# Redesigning an antibody against chorismate mutase

Our target was a chorismate mutase from Chloroflexota, with this sequence: MKNLPENTSNVCGIRGATTAKENSKSAIINATTELLEKLTSENDVSLDSIAAVFFTTTNDLNAEFPAAAARKLGWLDIPLLGSLEIDVPNAPQYCIRVMILINTQKTNTEIKHIYLHGAQDLRNRKPT

We started from this antibody Fv, its heavy (H:) and light (L:) chains each numbered sequentially: VH: QVQLQQSGPELVKPGASVKMSCKASGYTSNYYIMGWVKQRTGQGLEWIGEIIMVSGYSYYNEKFKDKATLTADKSSNTAYMQLSSLTSEDSAVYFCARSNLRDPYGMDYWGQGTTVTVSS VL: DIELTQSPASLSASVGETVTITCRASGNINNRLAWYQQKQGKSPQLLVYKASILADGVPSRFSGSGSGTQYSLKINSLQPEDFGSYYCQHHRGYKKVTFGGGTKLEIK

Modelled complex:
């Protein structure tokens, strides 16, 4: 037994969501920057481990791409994709959601998902 | 080997502004963060802020957001800090220090410091 | 905001002794802690990052340890060149960087 292969990385997803104060470039950038910083710090993520980042916004946020916050943070070699969120009735307004795919030694249960401001209810949403 | 060369000492009057520089040499990559640190005589280190060289995006300690302005010229690998409305409390040595943008867990190269003296 | 409380503020020791300097964070910093040495009149130099990884060229008599909110720098068998000031630092990318208040290590 053996010489097992040395360290292999797994792919894990880190989810997060937040709200912007208003539909403006600065509000979208500030909210997204805060969310990205907390997602990476709480999960001990280096930029070299990030495979891709996906963003969605609700349709009331169109003043700027959330991905611009990642570019300002220097995430220039990381694939970024933005999209519109599914327009479900009674979902939070002014909401920015993020999924970060990382290469990591962590398991899915060790990943900390982050929900800020008006998006905090998304963590605990229950069917009715 | 990376070296950070800072501009020379400054003697300035209260109310004036000063702009100092920090030039990186020895390797040309723009993928680093340049931080700025204040140290008054006999005192500890105080983080002022940082600038991401490749993007020009800067972030400030709230205490310094109205005092310091960080800029960069990535074609010359030079970062700048301007201090405005100088008072005697601004007399200090100011260091620039680099972090790797991809793995920013420490400031691995430091400039020699720029001494600013604000005299009445 | 994360504050770092470094202790002791000053410490006297003899060559050959072992000393420990501590750094306590006001909240969990997930090993995002560095240690620096600053000799009088000189720039700081990185000793340890990620709480426990020695920077290139740092002697093995230095070691960092800790997790969560409690971190330590240990210096085994002090040498004459080890006297000076030591600072811990929390580094969280671009949002916040905080230094401890420092520990001055003097020759007894």
């Amino acid at each position: 037994m053996k010489n097992l292969p040395e360290n292999t990385s797994n792919v894990c997803g880190i989810r997060g969501a937040t709200t912007a104060k208003e539909n403006s470039k600065s509000a979208i950038i500030n909210a997204t920057t805060e969310l990205l910083e907390k997602l990476t710090s709480e999960n001990d993520v280096s930029l070299d481990s990030i495979a891709a980042v996906f963003f969605t916004t609700t349709n009331d946020l169109n003043a700027e791409f959330p991905a611009a916050a990642a570019r300002k943070l220097g995430w220039l070699d990381i694939p970024l994709l933005g999209s519109l969120e599914i327009d479900v009735p009674n979902a939070p307004q002014y909401c920015i959601r993020v999924m970060i795919l990382i290469n990591t030694q962590k398991t899915n249960t060790e990943i900390k998902h982050i929900y800020l401001h008006g998006a905090q209810d998304l963590r605990n949403r229950k069917p009715t | 080997q990376v070296q950070l060369q800072q501009s020379g000492p400054e003697l300035v009057k209260p109310g004036a502004s000063v702009k100092m520089s920090c030039k990186a040499s020895g390797y040309t990559s723009n993928y680093y963060i340049m931080g700025w640190v204040k140290q008054r005589t006999g005192q500890g280190l105080e983080w002022i802020g940082e600038i991401i060289m490749v993007s020009g995006y800067s972030y400030y300690n709230e205490k310094f957001k109205d005092k310091a302005t960080l800029t960069a010229d990535k074609s010359s690998n030079t970062a700048y800090m301007q201090l405005s409305s100088l008072t005697s409390e601004d007399s200090a040595v100011y260091f620039c220090a680099r972090s790797n943008l991809r793995d920013p867990y420490g400031m691995d190269y430091w400039g020699q410091g720029t001494t600013v003296t604000v005299s009445s | 905001d994360i504050e770092l409380t470094q202790s002791p503020a000053s410490l006297s020791a003899s060559v050959g002794e072992t000393v420990t300097i501590t750094c306590r964070a006001s909240g969990n910093i997930n090993n995002r802690l560095a240690w620096y040495q600053q000799k009088q009149g000189k720039s700081p130099q990185l000793l340890v990052y990620k709480a426990s990884i020695l920077a290139d060229g740092v002697p093995s008599r230095f070691s960092g340890s800790g997790s969560g909110t409690q971190y330590s720098l240990k210096i085994n068998s002090l040498q004459p060149e080890d006297f000076g000031s030591y600072y811990c630092q929390h580094h969280r990318g671009y949002k916040k960087v905080t230094f401890g208040g420092g520990t001055k290590l003097e020759i007894k």

Every structure and change in binding here was predicted by computer, and none was measured.

## 1. H:Tyr31 and L:Arg32

We began with phenylalanine in place of H:Tyr31 and asparagine in place of L:Arg32. The tyrosine grazed target Asp77, while the arginine made a salt bridge with target Asp44 and a hydrogen bond to the backbone of target Thr40.

Predicted affinity was lower, so the starting design remained our template, the best design so far. The variant had no reliable pose to inspect. Asparagine, short and neutral, could not have kept the salt bridge, although either mutation may have been responsible.

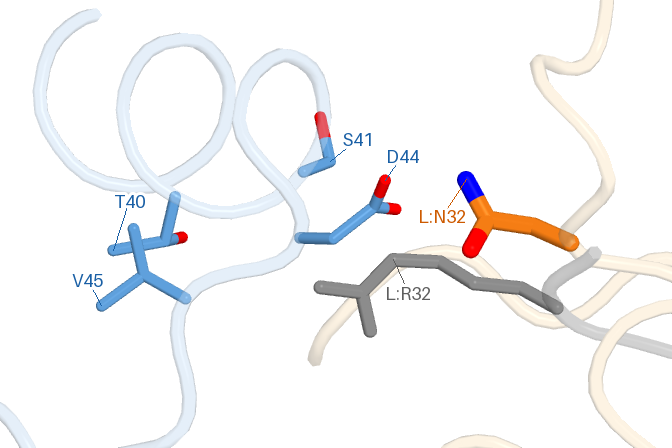
Asparagine (orange) in place of L:Arg32 (gray), with target Thr40, Ser41, Asp44 and Val45 in blue. The close-ups each come from a single predicted structure, whose polar contacts are dashed; the discussion ignores those that don't recur across predictions.

## 2. H:Ser55 and H:Tyr57

Next came glycine in place of H:Ser55 and phenylalanine in place of H:Tyr57, both in CDR-H2. The serine lay against target Lys72 and hydrogen-bonded to its backbone, and the tyrosine rested on target Lys72 and Leu73.

This variant was expected to be a weaker binder than the template, and its placement was uncertain. Each mutation removed a hydroxyl, so lost hydrogen bonding was one possible cause. A loop loosened by glycine was another.

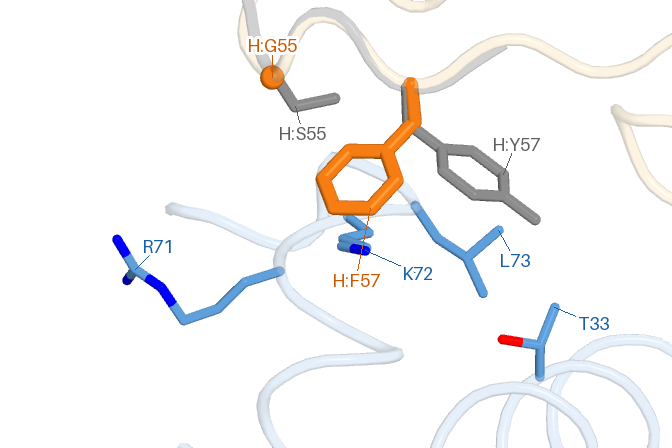
Glycine at H:55 and phenylalanine at H:57, overlaid on the template's pose near target Thr33, Lys72 and Leu73.

## 3. H:Ile52 and H:Ser55

Here we had valine in place of H:Ile52, which packed against target Leu73, and tyrosine in place of H:Ser55, the partner of the target's Lys72 backbone.

The pair lowered predicted affinity and gave no dependable pose. A tyrosine's hydroxyl sits much farther out than a serine's, so it probably could not make the same bond.

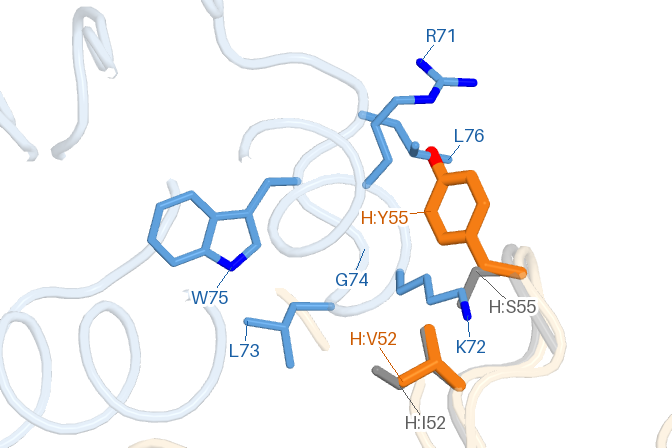
Valine at H:52 and tyrosine at H:55, overlaid on the template's pose beside target Arg71 through Leu76.

## 4. H:Ile52 and H:Ser55 revisited

Valine in place of H:Ile52 now came with phenylalanine in place of H:Ser55, altering the same contacts with target Leu73 and Lys72.

We were left with a weaker predicted binder than the template, and no trustworthy structure. Phenylalanine has no hydroxyl to offer, and either ring may have been too bulky here. Both variants also carried the valine, though, so we could not blame the rings alone.

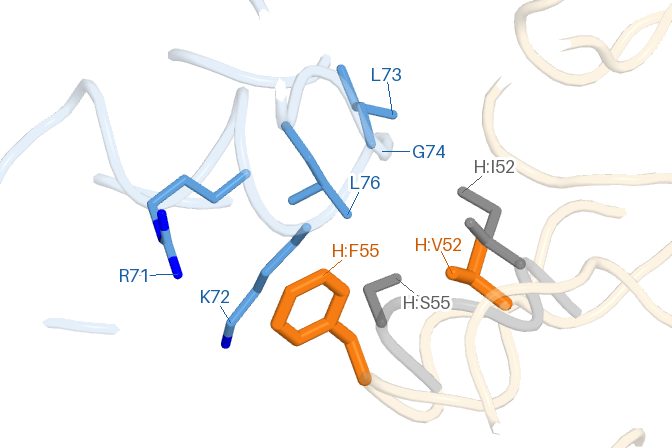
Valine at H:52 and phenylalanine at H:55, near target Lys72, Leu73 and Gly74.

## 5. H:Tyr57 and L:Tyr94

This variant put asparagine in place of H:Tyr57 and glutamate in place of L:Tyr94. The first ring leaned on target Lys72 and Leu73, and the second lightly touched target Glu37, Leu47, Leu73 and Trp75.

Its predicted affinity fell below the template's, and no clear pose emerged. Giving up two rings probably cost packing, and the glutamate may have been unwelcome among nonpolar residues and another acid.

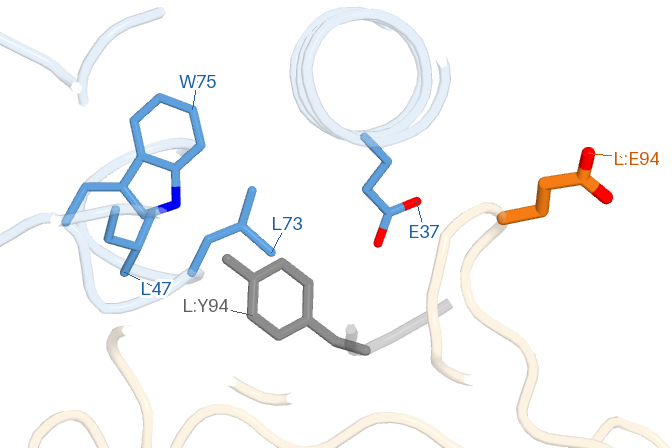
Glutamate at L:94, overlaid on the template's pose among target Glu37, Leu47, Leu73 and Trp75.

## 6. H:Ile52 and L:Arg32

Then came valine in place of H:Ile52, with glutamine in place of L:Arg32. The isoleucine sat on target Leu73, and the arginine held target Asp44 and the Thr40 backbone.

This one was expected to be a stronger binder, and it became the template. H:Val52 only skimmed target Lys72, Leu73 and Gly74. L:Gln32 packed against target Ser41 and hydrogen-bonded to its backbone, while L:Asn30 gained a bond to the backbone of target Glu42. Those bonds may have outweighed the lost salt bridge, with glutamine perhaps reaching where variant 1's shorter asparagine could not. Neither mutation was tested alone.

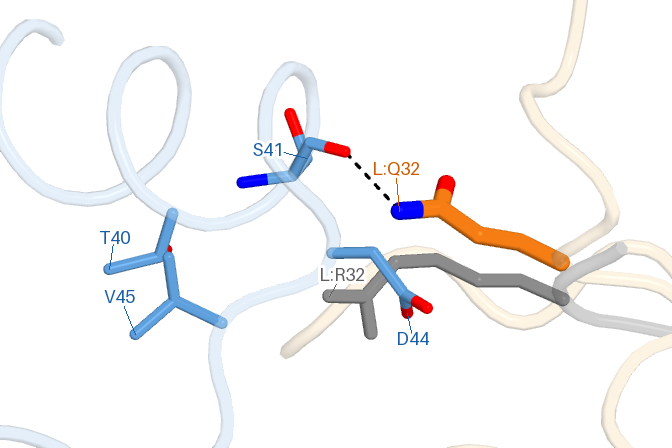
Glutamine in place of L:Arg32, with target Thr40, Ser41, Asp44 and Val45.

## 7. H:Val54 and H:Tyr59

The new template received aspartate in place of H:Val54 and glutamate in place of H:Tyr59. The valine rested against target Leu76, and the tyrosine brushed target Thr33 and Leu73.

Predicted affinity was far lower. Without a reliable pose we could only infer why: carboxylates are costly to strip of water, and leucine side chains offer them nothing in return.

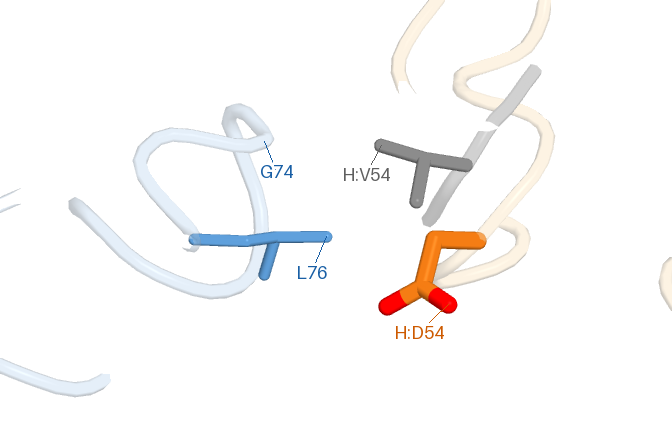
Aspartate in place of H:Val54, near target Gly74 and Leu76.

## 8. H:Tyr59 and H:Arg102

Next we had leucine in place of H:Tyr59, at the fringe of target Thr33 and Leu73, and phenylalanine in place of H:Arg102. That CDR-H3 arginine packed against target Asp48, formed salt bridges with it and target Asp77, and shared a backbone-to-backbone hydrogen bond with target Leu47.

The result was expected to be a much weaker binder, and its contacts could not be assigned. Leaving two aspartates without their positive partner seemed the likeliest cause, though the leucine may have contributed.

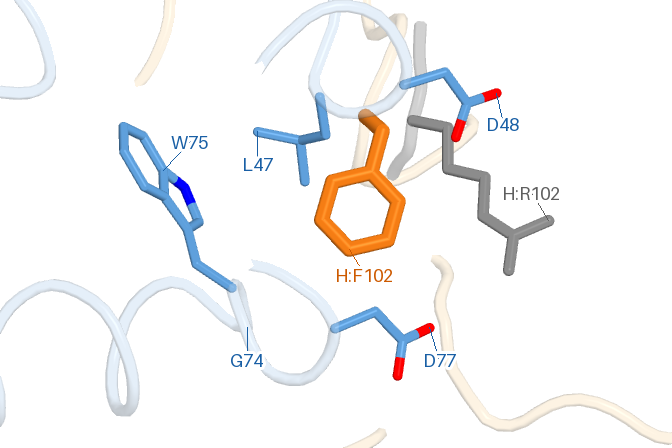
Phenylalanine at H:102, overlaid on the template's pose near target Leu47, Asp48 and Asp77.

## 9. H:Val54 and H:Arg102

What about phenylalanine in place of H:Val54, with lysine in place of H:Arg102? The valine covered target Leu76, and the arginine bridged target Asp48 and Asp77.

Predicted affinity came out lower, with the pose unresolved. Lysine kept the charge but lacked arginine's broad guanidinium group, which may have been needed to span both acids. The phenylalanine could also have crowded target Leu76.

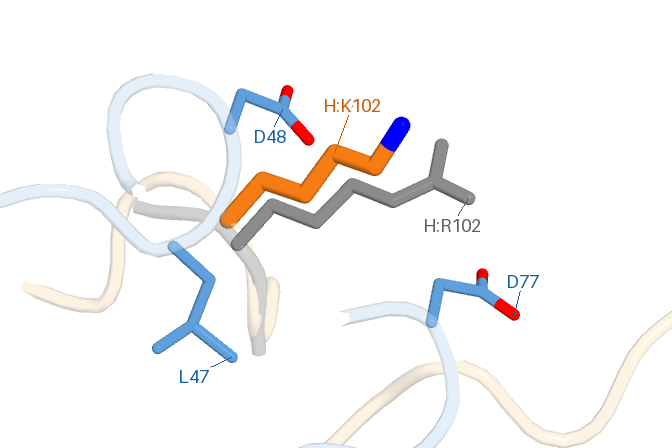
Lysine at H:102, overlaid on the template's pose near target Leu47, Asp48 and Asp77.

## 10. H:Val52 and L:Arg92

Here isoleucine returned in place of H:Val52, alongside phenylalanine in place of L:Arg92. Both old residues made only glancing contacts, the valine with target Lys72 through Gly74 and the arginine with target Glu37, Lys38 and Ser41.

A weaker binder was predicted, with no settled pose. Such light contacts did little to explain it, although a phenyl ring may have suited that polar patch poorly.

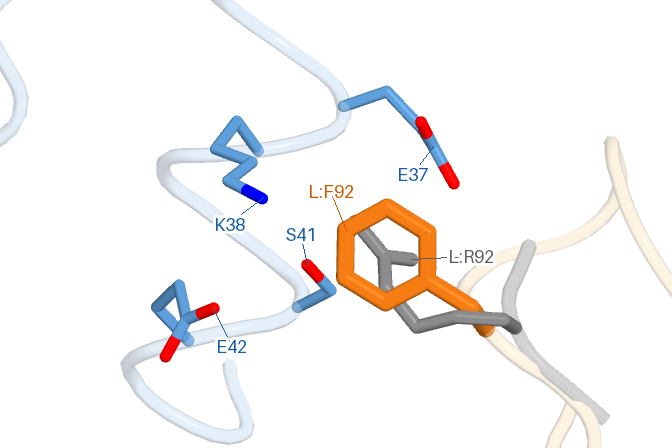
Phenylalanine at L:92, overlaid on the template's pose by target Glu37, Lys38, Ser41 and Glu42.

## 11. H:Tyr57 and H:Asp103

This variant carried threonine in place of H:Tyr57, which lay on target Lys72, and tyrosine in place of H:Asp103, which had no consistent contact with the target.

Predicted affinity dropped sharply, and the antibody could not be placed with confidence. Threonine probably lacked the reach of the ring it replaced, and the added bulk at H:103 may have disturbed CDR-H3.

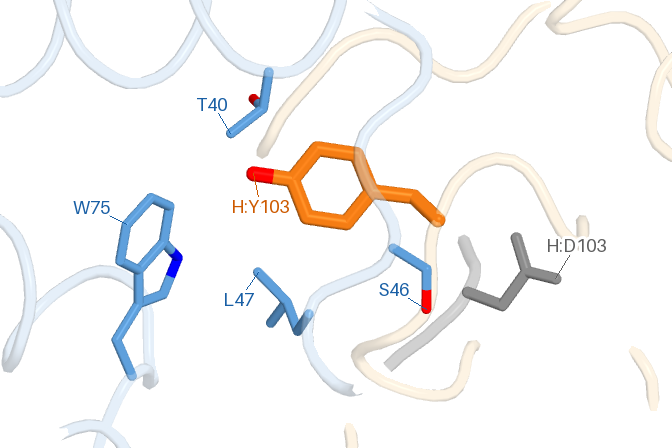
Tyrosine in place of H:Asp103, with target Thr40, Ser46, Leu47 and Trp75.

## 12. H:Ser55 and L:Gly93

Then we had threonine in place of H:Ser55 and leucine in place of L:Gly93. The serine bonded to the backbone of target Lys72, while the glycine, in CDR-L3, made no lasting contact.

Predicted affinity was far higher, and both mutations entered the template. H:Thr55 kept the serine's bond and packing, and L:Leu93 settled against target Thr40 and Leu47.

The pose shifted, too. H:Tyr31 gained a hydrogen bond to the backbone of target Gly74, H:Tyr57 gained one to target Glu37, and H:Asp103 met target Ser46. Meanwhile, L:Asn30 and L:Gln32 lost their bonds to the target's Glu42 and Ser41 backbones. The leucine plausibly filled unused space, but we could not separate its effect from the threonine's.

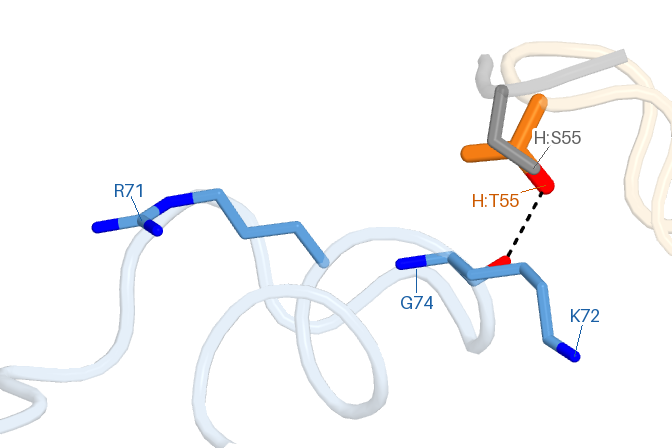
Threonine in place of H:Ser55, with target Arg71, Lys72 and Gly74.

## 13. H:Val52 and L:Lys95

Isoleucine in place of H:Val52 was now paired with serine in place of L:Lys95. The valine just reached target Leu73 and Gly74, and the lysine lay against target Ser41 and formed a salt bridge with target Glu42.

The variant was expected to be a stronger binder and took over as the template. H:Ile52 packed against target Leu73 again, whereas L:Ser95 only grazed target Ser41. Better nonpolar contact may have repaid the lost salt bridge. Yet the same isoleucine had appeared in variant 10, so any benefit seemed to depend on the pose or the accompanying mutation.

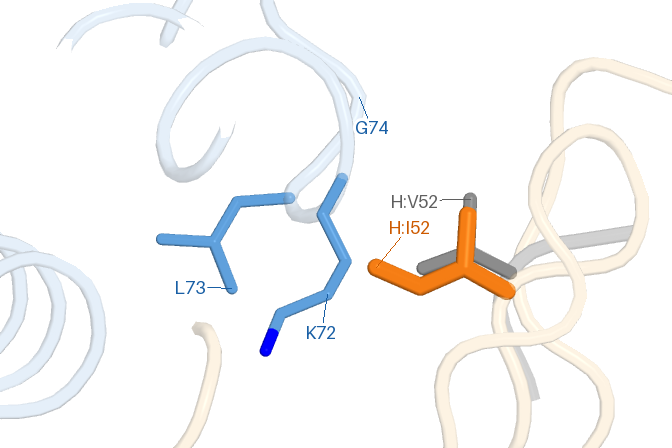
Isoleucine in place of H:Val52, with target Lys72, Leu73 and Gly74.

## 14. H:Tyr31 and L:Lys96

Next came lysine in place of H:Tyr31 and proline in place of L:Lys96. The tyrosine covered target Gly74 and Leu76 and bonded to that glycine's backbone. L:Lys96 had no regular partner on the target.

Compared with the template, predicted affinity was lower. H:Lys31 formed a salt bridge with target Asp77, and L:Pro96 made no steady contact either. The bridge was perhaps worth less than the tyrosine's packing and hydrogen bond, or the proline may have strained its loop.

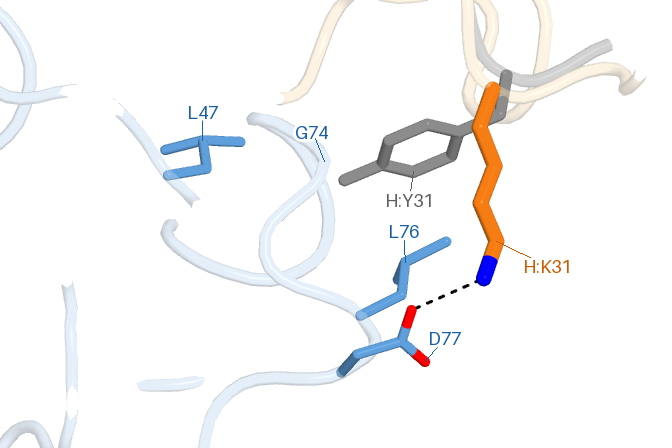
Lysine in place of H:Tyr31, with target Leu47, Gly74, Leu76 and Asp77.

## 15. H:Tyr57 and L:Arg92

This variant had arginine in place of H:Tyr57 and alanine in place of L:Arg92. By now the tyrosine touched target Thr33, Glu37, Lys72 and Leu73, hydrogen-bonding to the glutamate. L:Arg92 rested on target Ser41 and made a salt bridge with target Asp44.

It was expected to be a weaker binder. H:Arg57 paired with target Glu37 but sat near the like charge of target Lys72, and L:Ala92 scarcely reached target Ser41. Elsewhere, H:Tyr59 gained packing and a hydrogen bond with target Glu37, H:Arg102 gained a backbone bond with target Asp48, and H:Tyr31 lost its packing on target Gly74. Those gains apparently could not offset the repulsion, the missing ring and the lost bridge to target Asp44.

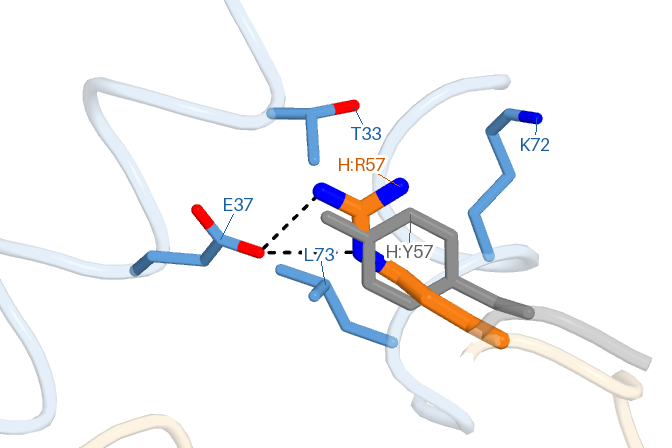
Arginine in place of H:Tyr57, with target Thr33, Glu37, Lys72 and Leu73.

## What the predictions favored

The best design was variant 13, with far higher predicted affinity than the start. It carried H:Thr55, L:Gln32, L:Leu93 and L:Ser95, with H:Ile52 restored: VH: QVQLQQSGPELVKPGASVKMSCKASGYTSNYYIMGWVKQRTGQGLEWIGEIIMVTGYSYYNEKFKDKATLTADKSSNTAYMQLSSLTSEDSAVYFCARSNLRDPYGMDYWGQGTTVTVSS VL: DIELTQSPASLSASVGETVTITCRASGNINNQLAWYQQKQGKSPQLLVYKASILADGVPSRFSGSGSGTQYSLKINSLQPEDFGSYYCQHHRLYSKVTFGGGTKLEIK

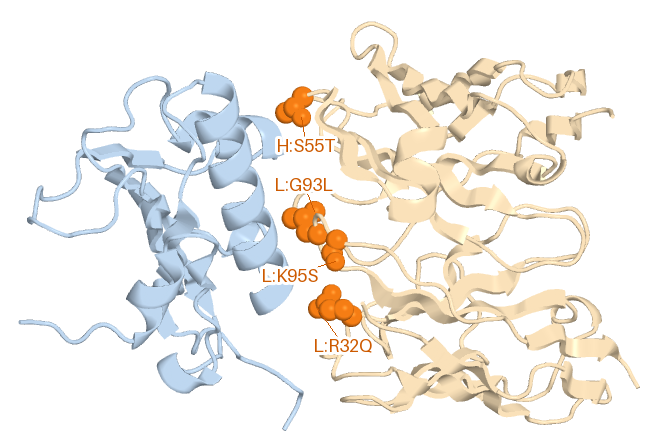
The final complex, with the target pale blue, the binder pale orange and side chains that differ from the start as orange spheres.

So what did this target want? The mutations came in pairs, so our answers remain inferences. Along target Lys72 to Leu76, the predictions favored aliphatic side chains at H:52 and H:54, a small hydroxyl-bearing residue at H:55, and tyrosines at H:31 and H:57 that could both pack and hydrogen-bond.

Around target Thr40 and Leu47, the favored design placed leucines at L:93 and H:101, while L:Tyr94 added packing and hydrogen bonds to target Trp75 and the Leu73 backbone. The target's aspartates were met by arginines: H:Arg102 for Asp48 and Asp77, and L:Arg92, helped by L:Asn30, for Asp44.

The predictions argued against acids facing the target's leucines, rings or glycine at H:55, replacing either of those arginines, and trading a well-packed tyrosine for a salt bridge.